# A helical minibinder against shikimate kinase, mutation by mutation

The starting design is a 68-residue minibinder that lays its first and third helices against shikimate kinase from Clostridia.

Target sequence: MKNVVLIGMPGCGKSTCGVLAAKALCKHFVDTDLVIQQNEKMPLQAILDKKGNDYFSAAEESAVCLLQADNAVVATGGSVVYSEKAMAHLKQNAVVIYLSISFQTMLERITNMGSRGILLPKGESVASMFEKRRVLYEKYADVTLRCDKNNIETTVCEIVNAVRERE

Starting design: GDEDEKIIKETEKEYAEYLPKYIEVDSYYNSRELEKLSKLMSEKELIKFLDKFELLRDFLFLVKRLRD

Here is the predicted structure of the unmutated complex.
Amino acid sequence: MKNVVLIGMPGCGKSTCGVLAAKALCKHFVDTDLVIQQNEKMPLQAILDKKGNDYFSAAEESAVCLLQADNAVVATGGSVVYSEKAMAHLKQNAVVIYLSISFQTMLERITNMGSRGILLPKGESVASMFEKRRVLYEKYADVTLRCDKNNIETTVCEIVNAVRERE
Amino acid sequence: GDEDEKIIKETEKEYAEYLPKYIEVDSYYNSRELEKLSKLMSEKELIKFLDKFELLRDFLFLVKRLRD
């Protein structure tokens, strides 16, 4: 049975839409961030604090390359697309769906989450990250869904429809 | 600054409190078994919970990754 791989920026709703889409499609749900945490026995943020970005990238690649998902919706971290090896593994028996949001939407969702008004680092570094990843998401996607104006329920329906059209 | 670090630390604590319940949700949906968790909260409440957990994680990861 074919997998569904969700890629996209922070704030696009990969995991939330993923678990709901998995329920609707009668598929398993896998969150690669949780797999990494289980492998490392610590939260993602602690991995970054204690071991740094290069270590995290290697751990993410390893977790994904060892993943044996079947009939699953796989929610990925925003940086997984930096690994050609991980993406090649994920694409073998999957439809890859890019949940696309604009830069402004990403910033709004991330900075406006509830009661905490937190300033992100200077916009140039965030914008550079966004553009670099956008190119990679578009490169790997089989389907691009535009999610800027969607609520979670609408995005889930679109994921389900895209998967069923390809079955 | 010090205010940013305080907010990050408080967010880390909130994320850690949400994580065990998120893992439980994931386990139920992976099995396709009973909608037991949905009896404990409405689907609307569940969606709000999932979205908040994910945004907390996305924020923490983005901030920490970009600070390096």
């Amino acid at each position: 049975m074919k997998n569904v791989v969700l890629i996209g920026m922070p704030g696009c709703g990969k995991s939330t839409c993923g678990v709901l889409a998995a329920k609707a499609l009668c598929k398993h749900f896998v969150d690669t961030d949780l797999v990494i945490q289980q492998n490392e026995k610590m939260p993602l943020q602690a991995i970054l604090d204690k071991k740094g970005n290069d270590y995290f990238s290697a751990a993410e690649e390893s977790a994904v390359c060892l993943l044996q998902a079947d009939n699953a919706v796989v929610a990925t971290g925003g940086s997984v697309v930096y690994s050609e090896k991980a993406m090649a593994h994920l694409k073998q028996n999957a439809v890859v769906i890019y949940l696309s949001i604009s830069f402004q939407t990403m910033l709004e969702r991330i900075t406006n989450m509830g009661s905490r008004g937190i300033l992100l680092p200077k916009g140039e570094s965030v914008a550079s990250m966004f553009e670099k990843r956008r190119v990679l998401y578009e490169k790997y996607a089989d389907v691009t869904l535009r999610c800027d104006k969607n609520n979670i329920e609408t995005t889930v329906c679109e994921i389900v429809n895209a998967v069923r059209e390809r079955e | 600054g010090d205010e940013d670090e305080k907010i990050i630390k408080e967010t880390e604590k909130e994320y850690a409190e949400y994580l065990p319940k998120y893992i439980e949700v994931d386990s139920y949906y992976n099995s396709r078994e009973l909608e037991k968790l949905s009896k404990l909260m409405s689907e609307k409440e569940l969606i709000k919970f999932l979205d908040k957990f994910e945004l907390l994680r996305d924020f923490l990861f983005l901030v920490k990754r970009l600070r390096d």

On the binder's third helix, Glu54 hydrogen-bonds to target Lys14, Ser15 and Thr16, Arg57 forms salt bridges with target Asp31 and Asp33, and Phe59 and Phe61 meet separate hydrophobic patches. The first helix lies alongside, touching target residues that include Lys23, Leu34 and Ile118. Every structure and binding outcome here is computed, and none has been measured. Mutations always refer to the binder, and each mutant is built on the best design so far.

## 1. L60T and F61Q

Binder Leu60 rests against target Gln45, and Phe61 against target Leu44, Leu48 and Phe56. Predicted affinity after L60T and F61Q stands far below that of the starting design. The mutant cannot be placed reliably on the target. Both replacements are more polar, so lost hydrophobic packing is a plausible cause, though their effects cannot be separated.

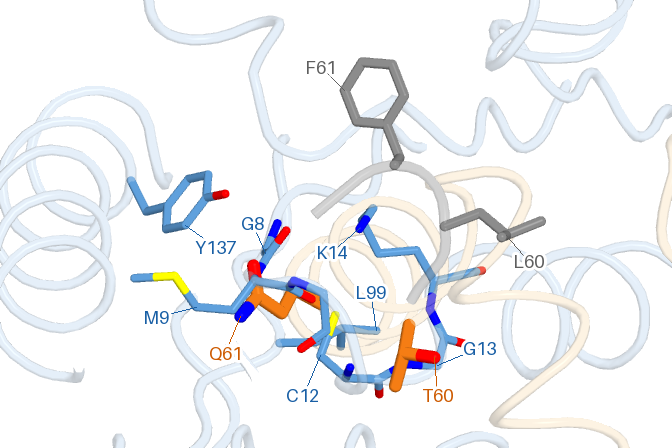
F61Q and L60T are laid onto the earlier pose near target Pro10 and Lys14, with old side chains gray, new ones orange and target residues blue. Here and below, any dashes link polar atoms that lie close in one sampled model; the description keeps to bonds found in a majority of the models.

## 2. Y22D and E54S

Binder Tyr22 hydrogen-bonds to target Asp31 and touches Leu34, while binder Glu54 engages the target backbone from Lys14 to Thr16. Carrying Y22D and E54S, the binder is predicted to be severely impaired in binding. No dependable complex emerges. Serine is probably too short to replace glutamate's hydrogen bonds, and the new aspartate may repel target Asp31.

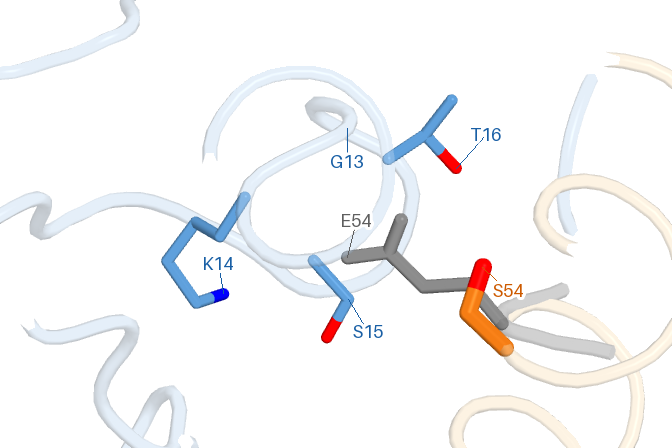
E54S is shown with target Gly13, Lys14, Ser15 and Thr16.

## 3. N30I and L62I

Binder Asn30 grazes target Phe29, and Leu62 sits against target Leu120. Together, N30I and L62I likely disfavor complex formation strongly. The binder's position becomes uncertain, and the modest original contacts do not explain so large a drop.

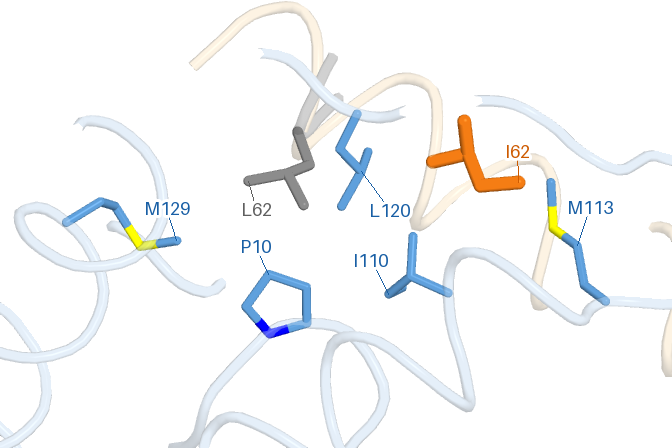
L62I is laid onto the earlier pose among target Pro10, Leu120 and Met129.

## 4. D51I and D68N

Binder Asp51 makes a backbone hydrogen bond to target Thr16, and the terminal Asp68 brushes target Asn53. The predicted effect of D51I and D68N on binding, judged against the starting design, is an improvement, and both are carried forward.

Ile51 now meets target Ile152, while Asn68 lightly contacts target Leu48 and Asn53. Binder Leu62 gains target Met129, and Lys52 replaces Phe59 against target Met113. Pairing two isoleucines may help, as may shedding two negative charges, but neither mutation is tested alone.

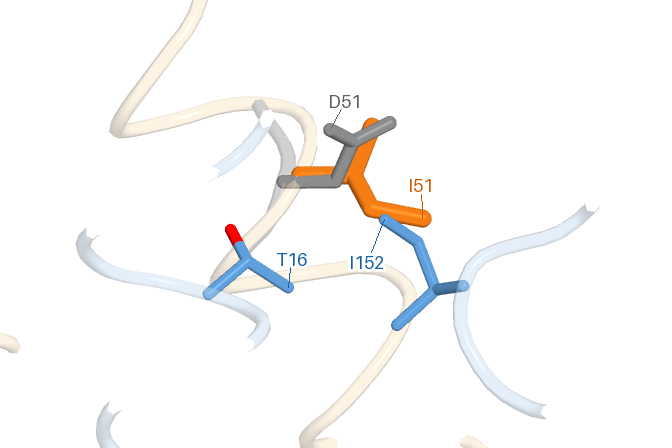
D51I is shown with target Thr16 and Ile152.

## 5. R32E

Arg32, in a binder loop, makes only glancing contact with target His28. Computed affinity after R32E falls far below that of the best design so far. The model finds no convincing placement. Reversing the charge may matter, but that faint contact does not explain the result.

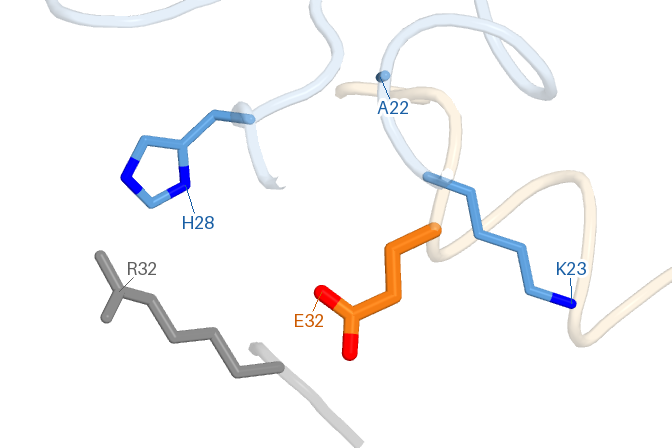
R32E is laid onto the earlier pose near target Ala22, Lys23 and His28.

## 6. I7F and L50P

Binder Ile7 touches target Leu119. Leu50, in the third helix, lies against target Thr16 and Val19 and makes a backbone hydrogen bond to the former. With I7F and L50P, modelled binding is greatly impaired, and the complex is poorly defined. Proline lacks the amide hydrogen a helix relies on and may distort this one, although the bulkier Phe7 could also contribute.

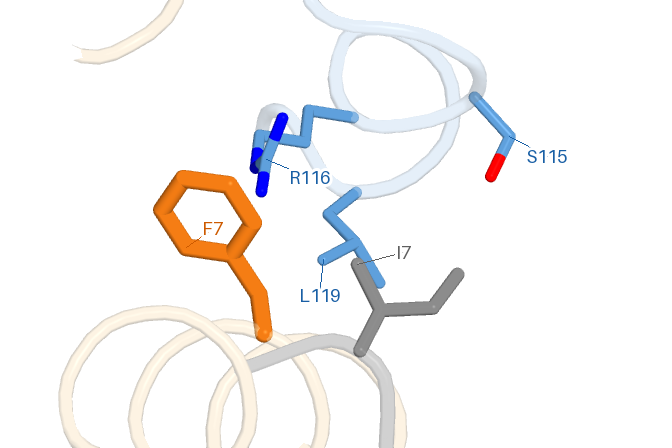
I7F is laid onto the earlier pose beside target Ser115, Arg116 and Leu119.

## 7. E12Y and F61E

Binder Glu12 lies near the similarly charged target Asp49, and Phe61 covers target Leu44, Leu48 and Phe56. E12Y with F61E is predicted to strongly disfavor complex formation. No trustworthy arrangement is found. Burying a carboxylate in a hydrophobic patch should be costly, but E12Y may share responsibility.

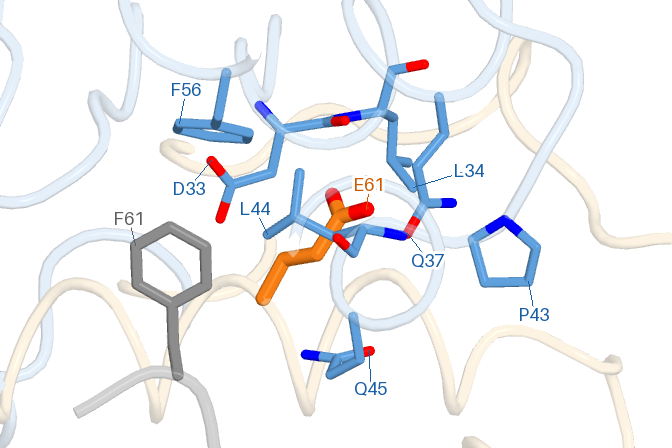
F61E is laid onto the earlier pose near target Leu44, Gln45 and Phe56.

## 8. R57S

Binder Arg57 hydrogen-bonds to target Ser15 and pairs with target Asp31 and Asp33. The computed effect of R57S is a large reduction in binding. Ser57 only skims target Gln45, and binder Lys52 leaves target Met113. Because this mutation comes alone, it is good evidence for the arginine's value, probably because a long, positive side chain can satisfy both aspartates at once.

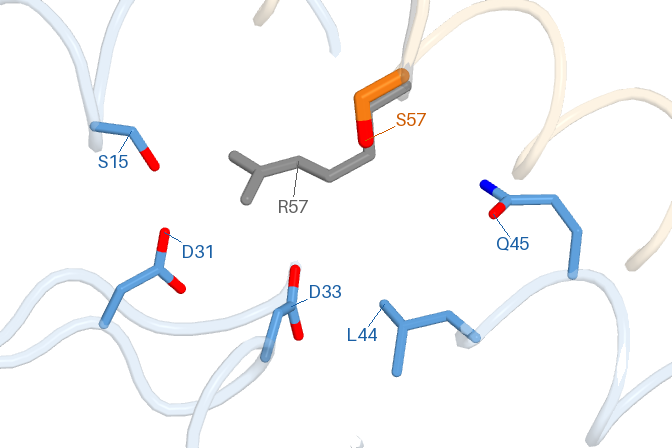
R57S is shown with target Ser15, Asp31, Asp33 and Gln45.

## 9. R57G and R65N

Binder Arg57 bridges the two target aspartates, while Arg65 hydrogen-bonds to target Asn53 and Ser79, near the target's positive Arg133. Predicted affinity after R57G and R65N stands far below that of the best design so far.

The binder shifts, leaving Gly57 and Asn65 in marginal contact with target Gln45 and Asn53, respectively, and Phe61 loses target Leu44. Given the previous mutant, the missing salt bridges could be explanation enough.

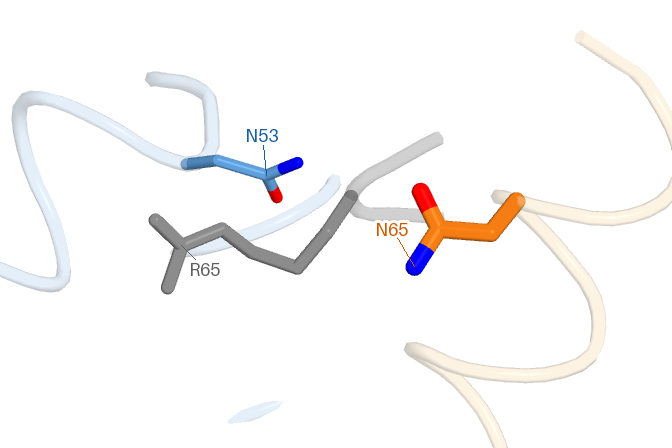
R65N is shown beside target Asn53, with the old binder laid onto the new pose.

## 10. E12N

Binder Glu12 sits close to target Asp49, one negative charge near another. Carrying E12N, the binder is expected to bind far more weakly than the best design so far. It has no reliable position on the target. Removing an apparent repulsion would ordinarily help, so the contacts leave this outcome unexplained.

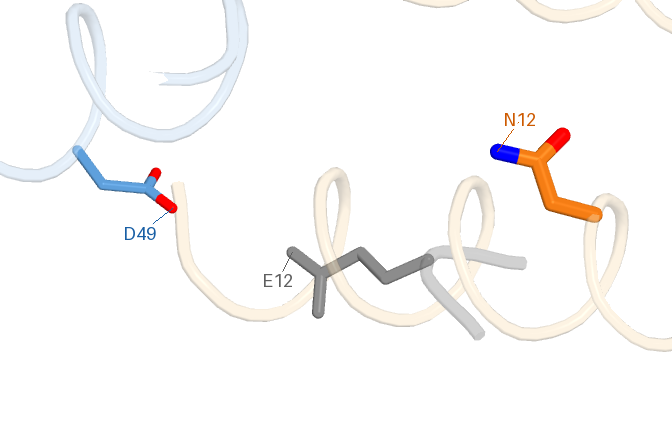
E12N is laid onto the earlier pose next to target Asp49.

## 11. D26V

Asp26, on the binder's first helix, leans on target Leu34. D26V likely favors complex formation, and it joins D51I and D68N in the best design so far.

Val26 contacts both Phe29 and Leu34 of the target. Binder Ile23 also settles against that leucine, while Lys52 loses target Met113. A nonpolar side chain probably suits this surface because, unlike aspartate, it gives up little by leaving water.

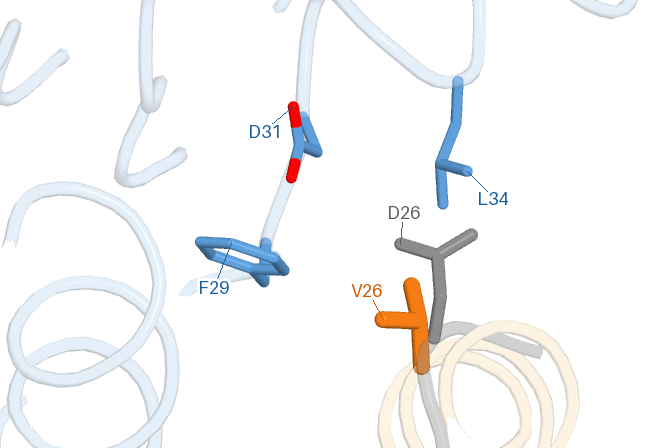
D26V is shown with target Phe29, Asp31 and Leu34.

## 12. Y22N and K52S

Binder Tyr22 hydrogen-bonds to target Asp31 and lies against Leu34, whereas binder Lys52 now has no consistent partner. The modelled effect of Y22N and K52S is a steep reduction in binding, with no well-defined complex. Both mutants lacking Tyr22 fare badly, suggesting that its ring and hydroxyl matter, but each carries a second mutation.

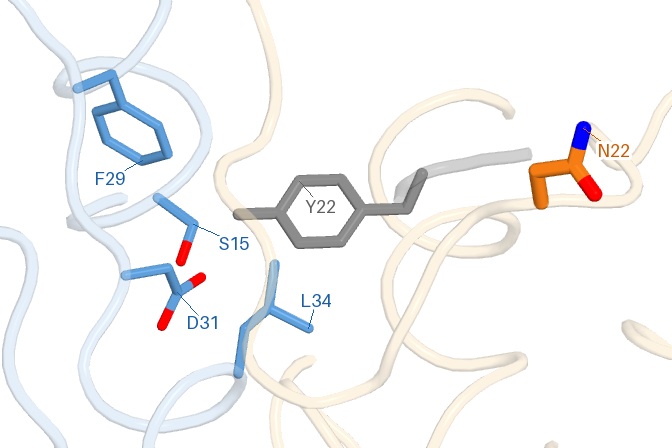
Y22N is laid onto the earlier pose near target Phe29, Asp31 and Leu34.

## 13. D4E

Binder Asp4 just reaches target Ile118 and Leu119. Predicted affinity after D4E stands about level with that of the best design so far, and the mutation is not kept. The longer Glu4 meets both residues more fully, and binder Ile8 and Val63 gain target Leu119, but Leu62 loses target Leu120. These changes may roughly cancel.

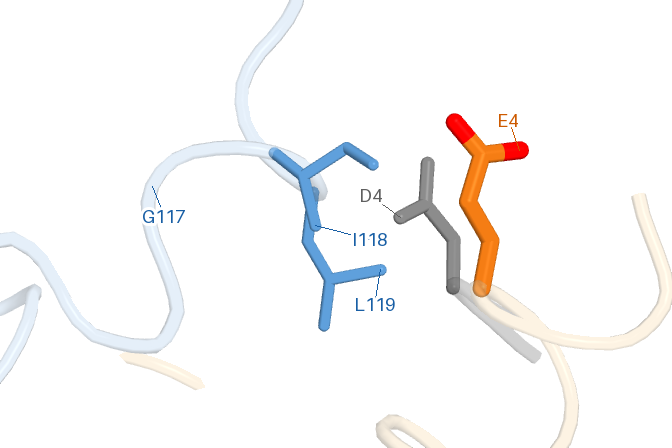
D4E is shown with target Gly117, Ile118 and Leu119.

## 14. L50I

Binder Leu50 touches target Thr16 and Val19, with a backbone hydrogen bond to the threonine. Carrying L50I, the binder is essentially unchanged in predicted binding, so leucine stays.

Ile50 keeps both packing partners without the hydrogen bond. Binder Ile51 gains target Thr16, and Tyr29 loses its packing against target Lys27. Either of these similarly sized hydrophobic residues seems to serve.

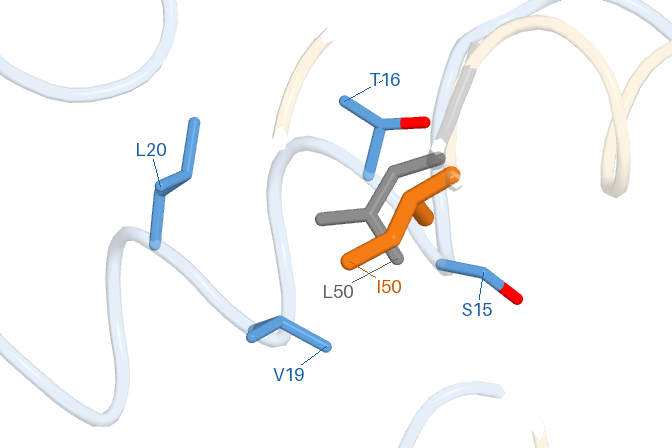
L50I is shown with target Thr16, Val19 and Leu20.

## 15. N30L and I47R

Binder Asn30 now hydrogen-bonds to the backbone of target Phe29, and Ile47 rests on target Leu20. N30L with I47R likely makes complex formation much less favorable. The model cannot dock this mutant with any certainty. Leucine's side chain cannot hydrogen-bond, and arginine brings charge to a hydrophobic contact, so either could be responsible.

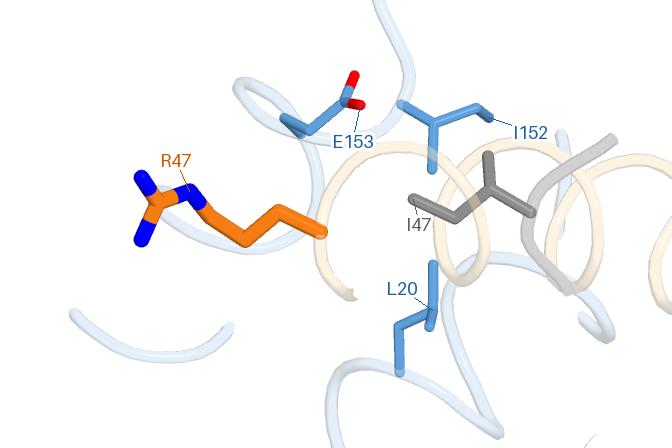
I47R is laid onto the earlier pose among target Leu20, Ile152 and Glu153.

## 16. R65K

Binder Arg65 hydrogen-bonds to target Ser57 and, through its backbone, to target Asn53, while lying near target Arg133. The computed effect of R65K on binding is about neutral, and it is not adopted.

Lys65 keeps the bond to Asn53 but not to Ser57. Binder Asn68 gains a hydrogen bond to target Asn53, which may compensate, and Tyr29 loses its packing against target Lys27.

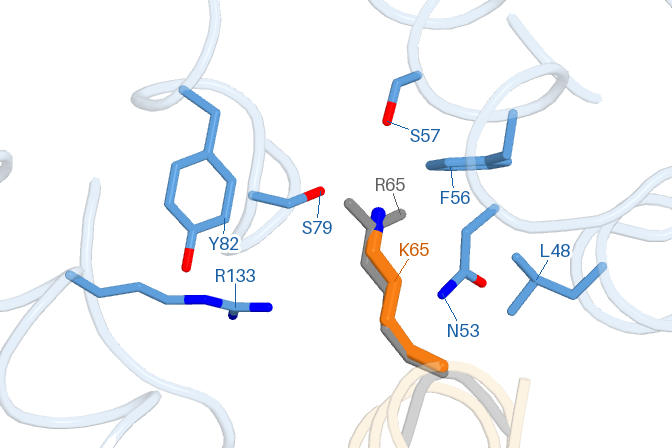
R65K is shown with target Asn53, Ser57 and Arg133.

## 17. L56F and F59Y

Binder Leu56 and Phe59 both touch target Met113, and Phe59 also meets target Ile110. Modelled affinity after L56F and F59Y is roughly level with that of the best design so far, so neither is retained.

Those contacts persist, and Tyr59 adds target Ile118, Leu120 and a hydrogen bond to the Leu119 backbone. The extra contacts may only repay the cost of taking a hydroxyl out of water.

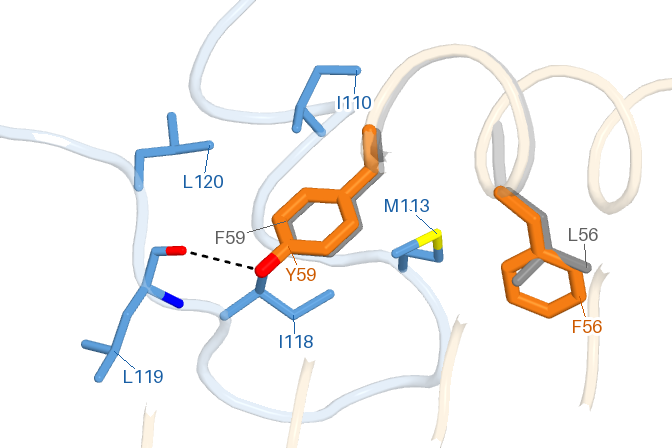
F59Y and L56F are shown with target Ile110, Met113, Ile118, Leu119 and Leu120.

## 18. Y29V and F61V

Binder Tyr29 spreads across target Ala22, Lys23, Lys27, His28 and Phe29, hydrogen-bonding to the backbone of Ala22 and Lys27. Binder Phe61 covers target Leu44, Leu48 and Phe56. Carrying Y29V and F61V, the binder is improved in predicted binding, and both mutations are kept.

Val29 retains only target Lys23, and Val61 keeps the two leucines. Binder Asn30 now nestles against target His28 and Phe29 and hydrogen-bonds to the histidine, while Val26 loses target Leu34. The smaller Val29 may let Asn30 approach, and Val61 stays hydrophobic where glutamine and glutamate do not. Neither mutation can be credited alone.

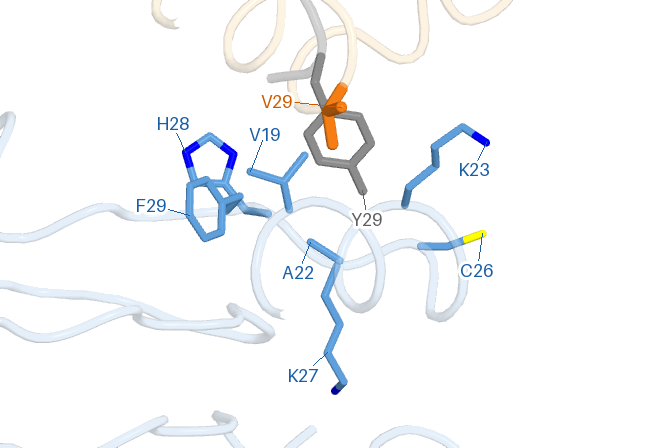
Y29V is shown with target Ala22, Lys23, Lys27, His28 and Phe29.

## 19. R65Q

Binder Arg65 still bonds to target Asn53 and Ser57, close to target Arg133. R65Q likely leaves complex formation largely unaffected, and arginine stays.

Gln65 keeps the backbone bond to target Asn53, touches Leu48, and hydrogen-bonds to Ser79 and Arg133 in place of Ser57. Binder Ile7 moves from target Ile118 to Leu119, and binder Leu62 from target Met129 to Pro10. This polar site appears to offer several comparable arrangements.

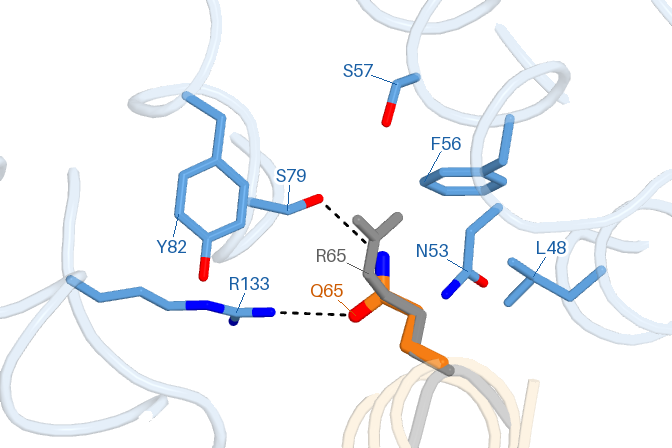
R65Q is shown with target Leu48, Asn53, Ser57, Ser79 and Arg133.

## The resulting design

The best design overall is mutant 18, which carries D26V, Y29V, D51I, F61V and D68N. It is predicted to bind far better than the start, with a confidently modelled interface.

Final sequence: GDEDEKIIKETEKEYAEYLPKYIEVVSYVNSRELEKLSKLMSEKELIKFLIKFELLRDFLVLVKRLRN

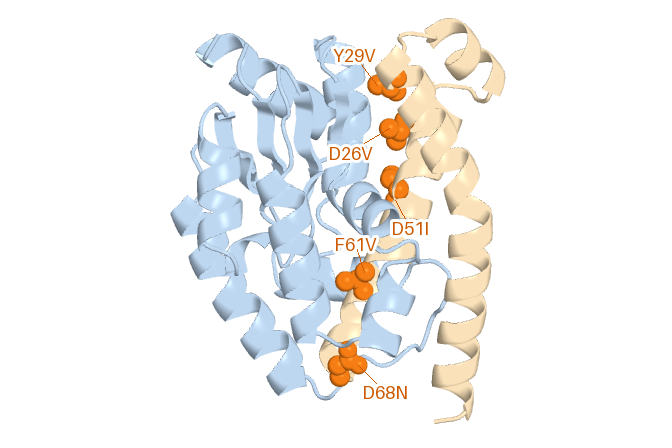
The whole final complex is shown with the target pale blue, the binder pale orange and the side chains that differ from the start as orange spheres.

## What this target wants from a binder

The predictions favor a polar center flanked by hydrophobic contacts. The clearest anchor is binder Arg57, a long, positive side chain facing target Asp31 and Asp33. They also favor keeping the hydrogen bonds of binder Glu54, Tyr22 and Asn30, although these residues are only ever changed alongside others.

Around that center, the favored binder side chains are nonpolar: valine at 26 by target Phe29, leucine or isoleucine at 50 by target Val19 and, on the evidence of paired mutations, isoleucine at 47 and 51 by target Ile152. Large rings appear unnecessary at binder positions 29 and 61, where valine serves, and position 65 accepts arginine, lysine or glutamine.

The predictions argue against shortening Arg57 and, less directly, against polar or charged residues at 61 and proline in the third helix. They also favor leaving binder Glu12 and Arg32 in place, since a single mutation at either sharply lowers predicted binding for reasons the contacts do not reveal.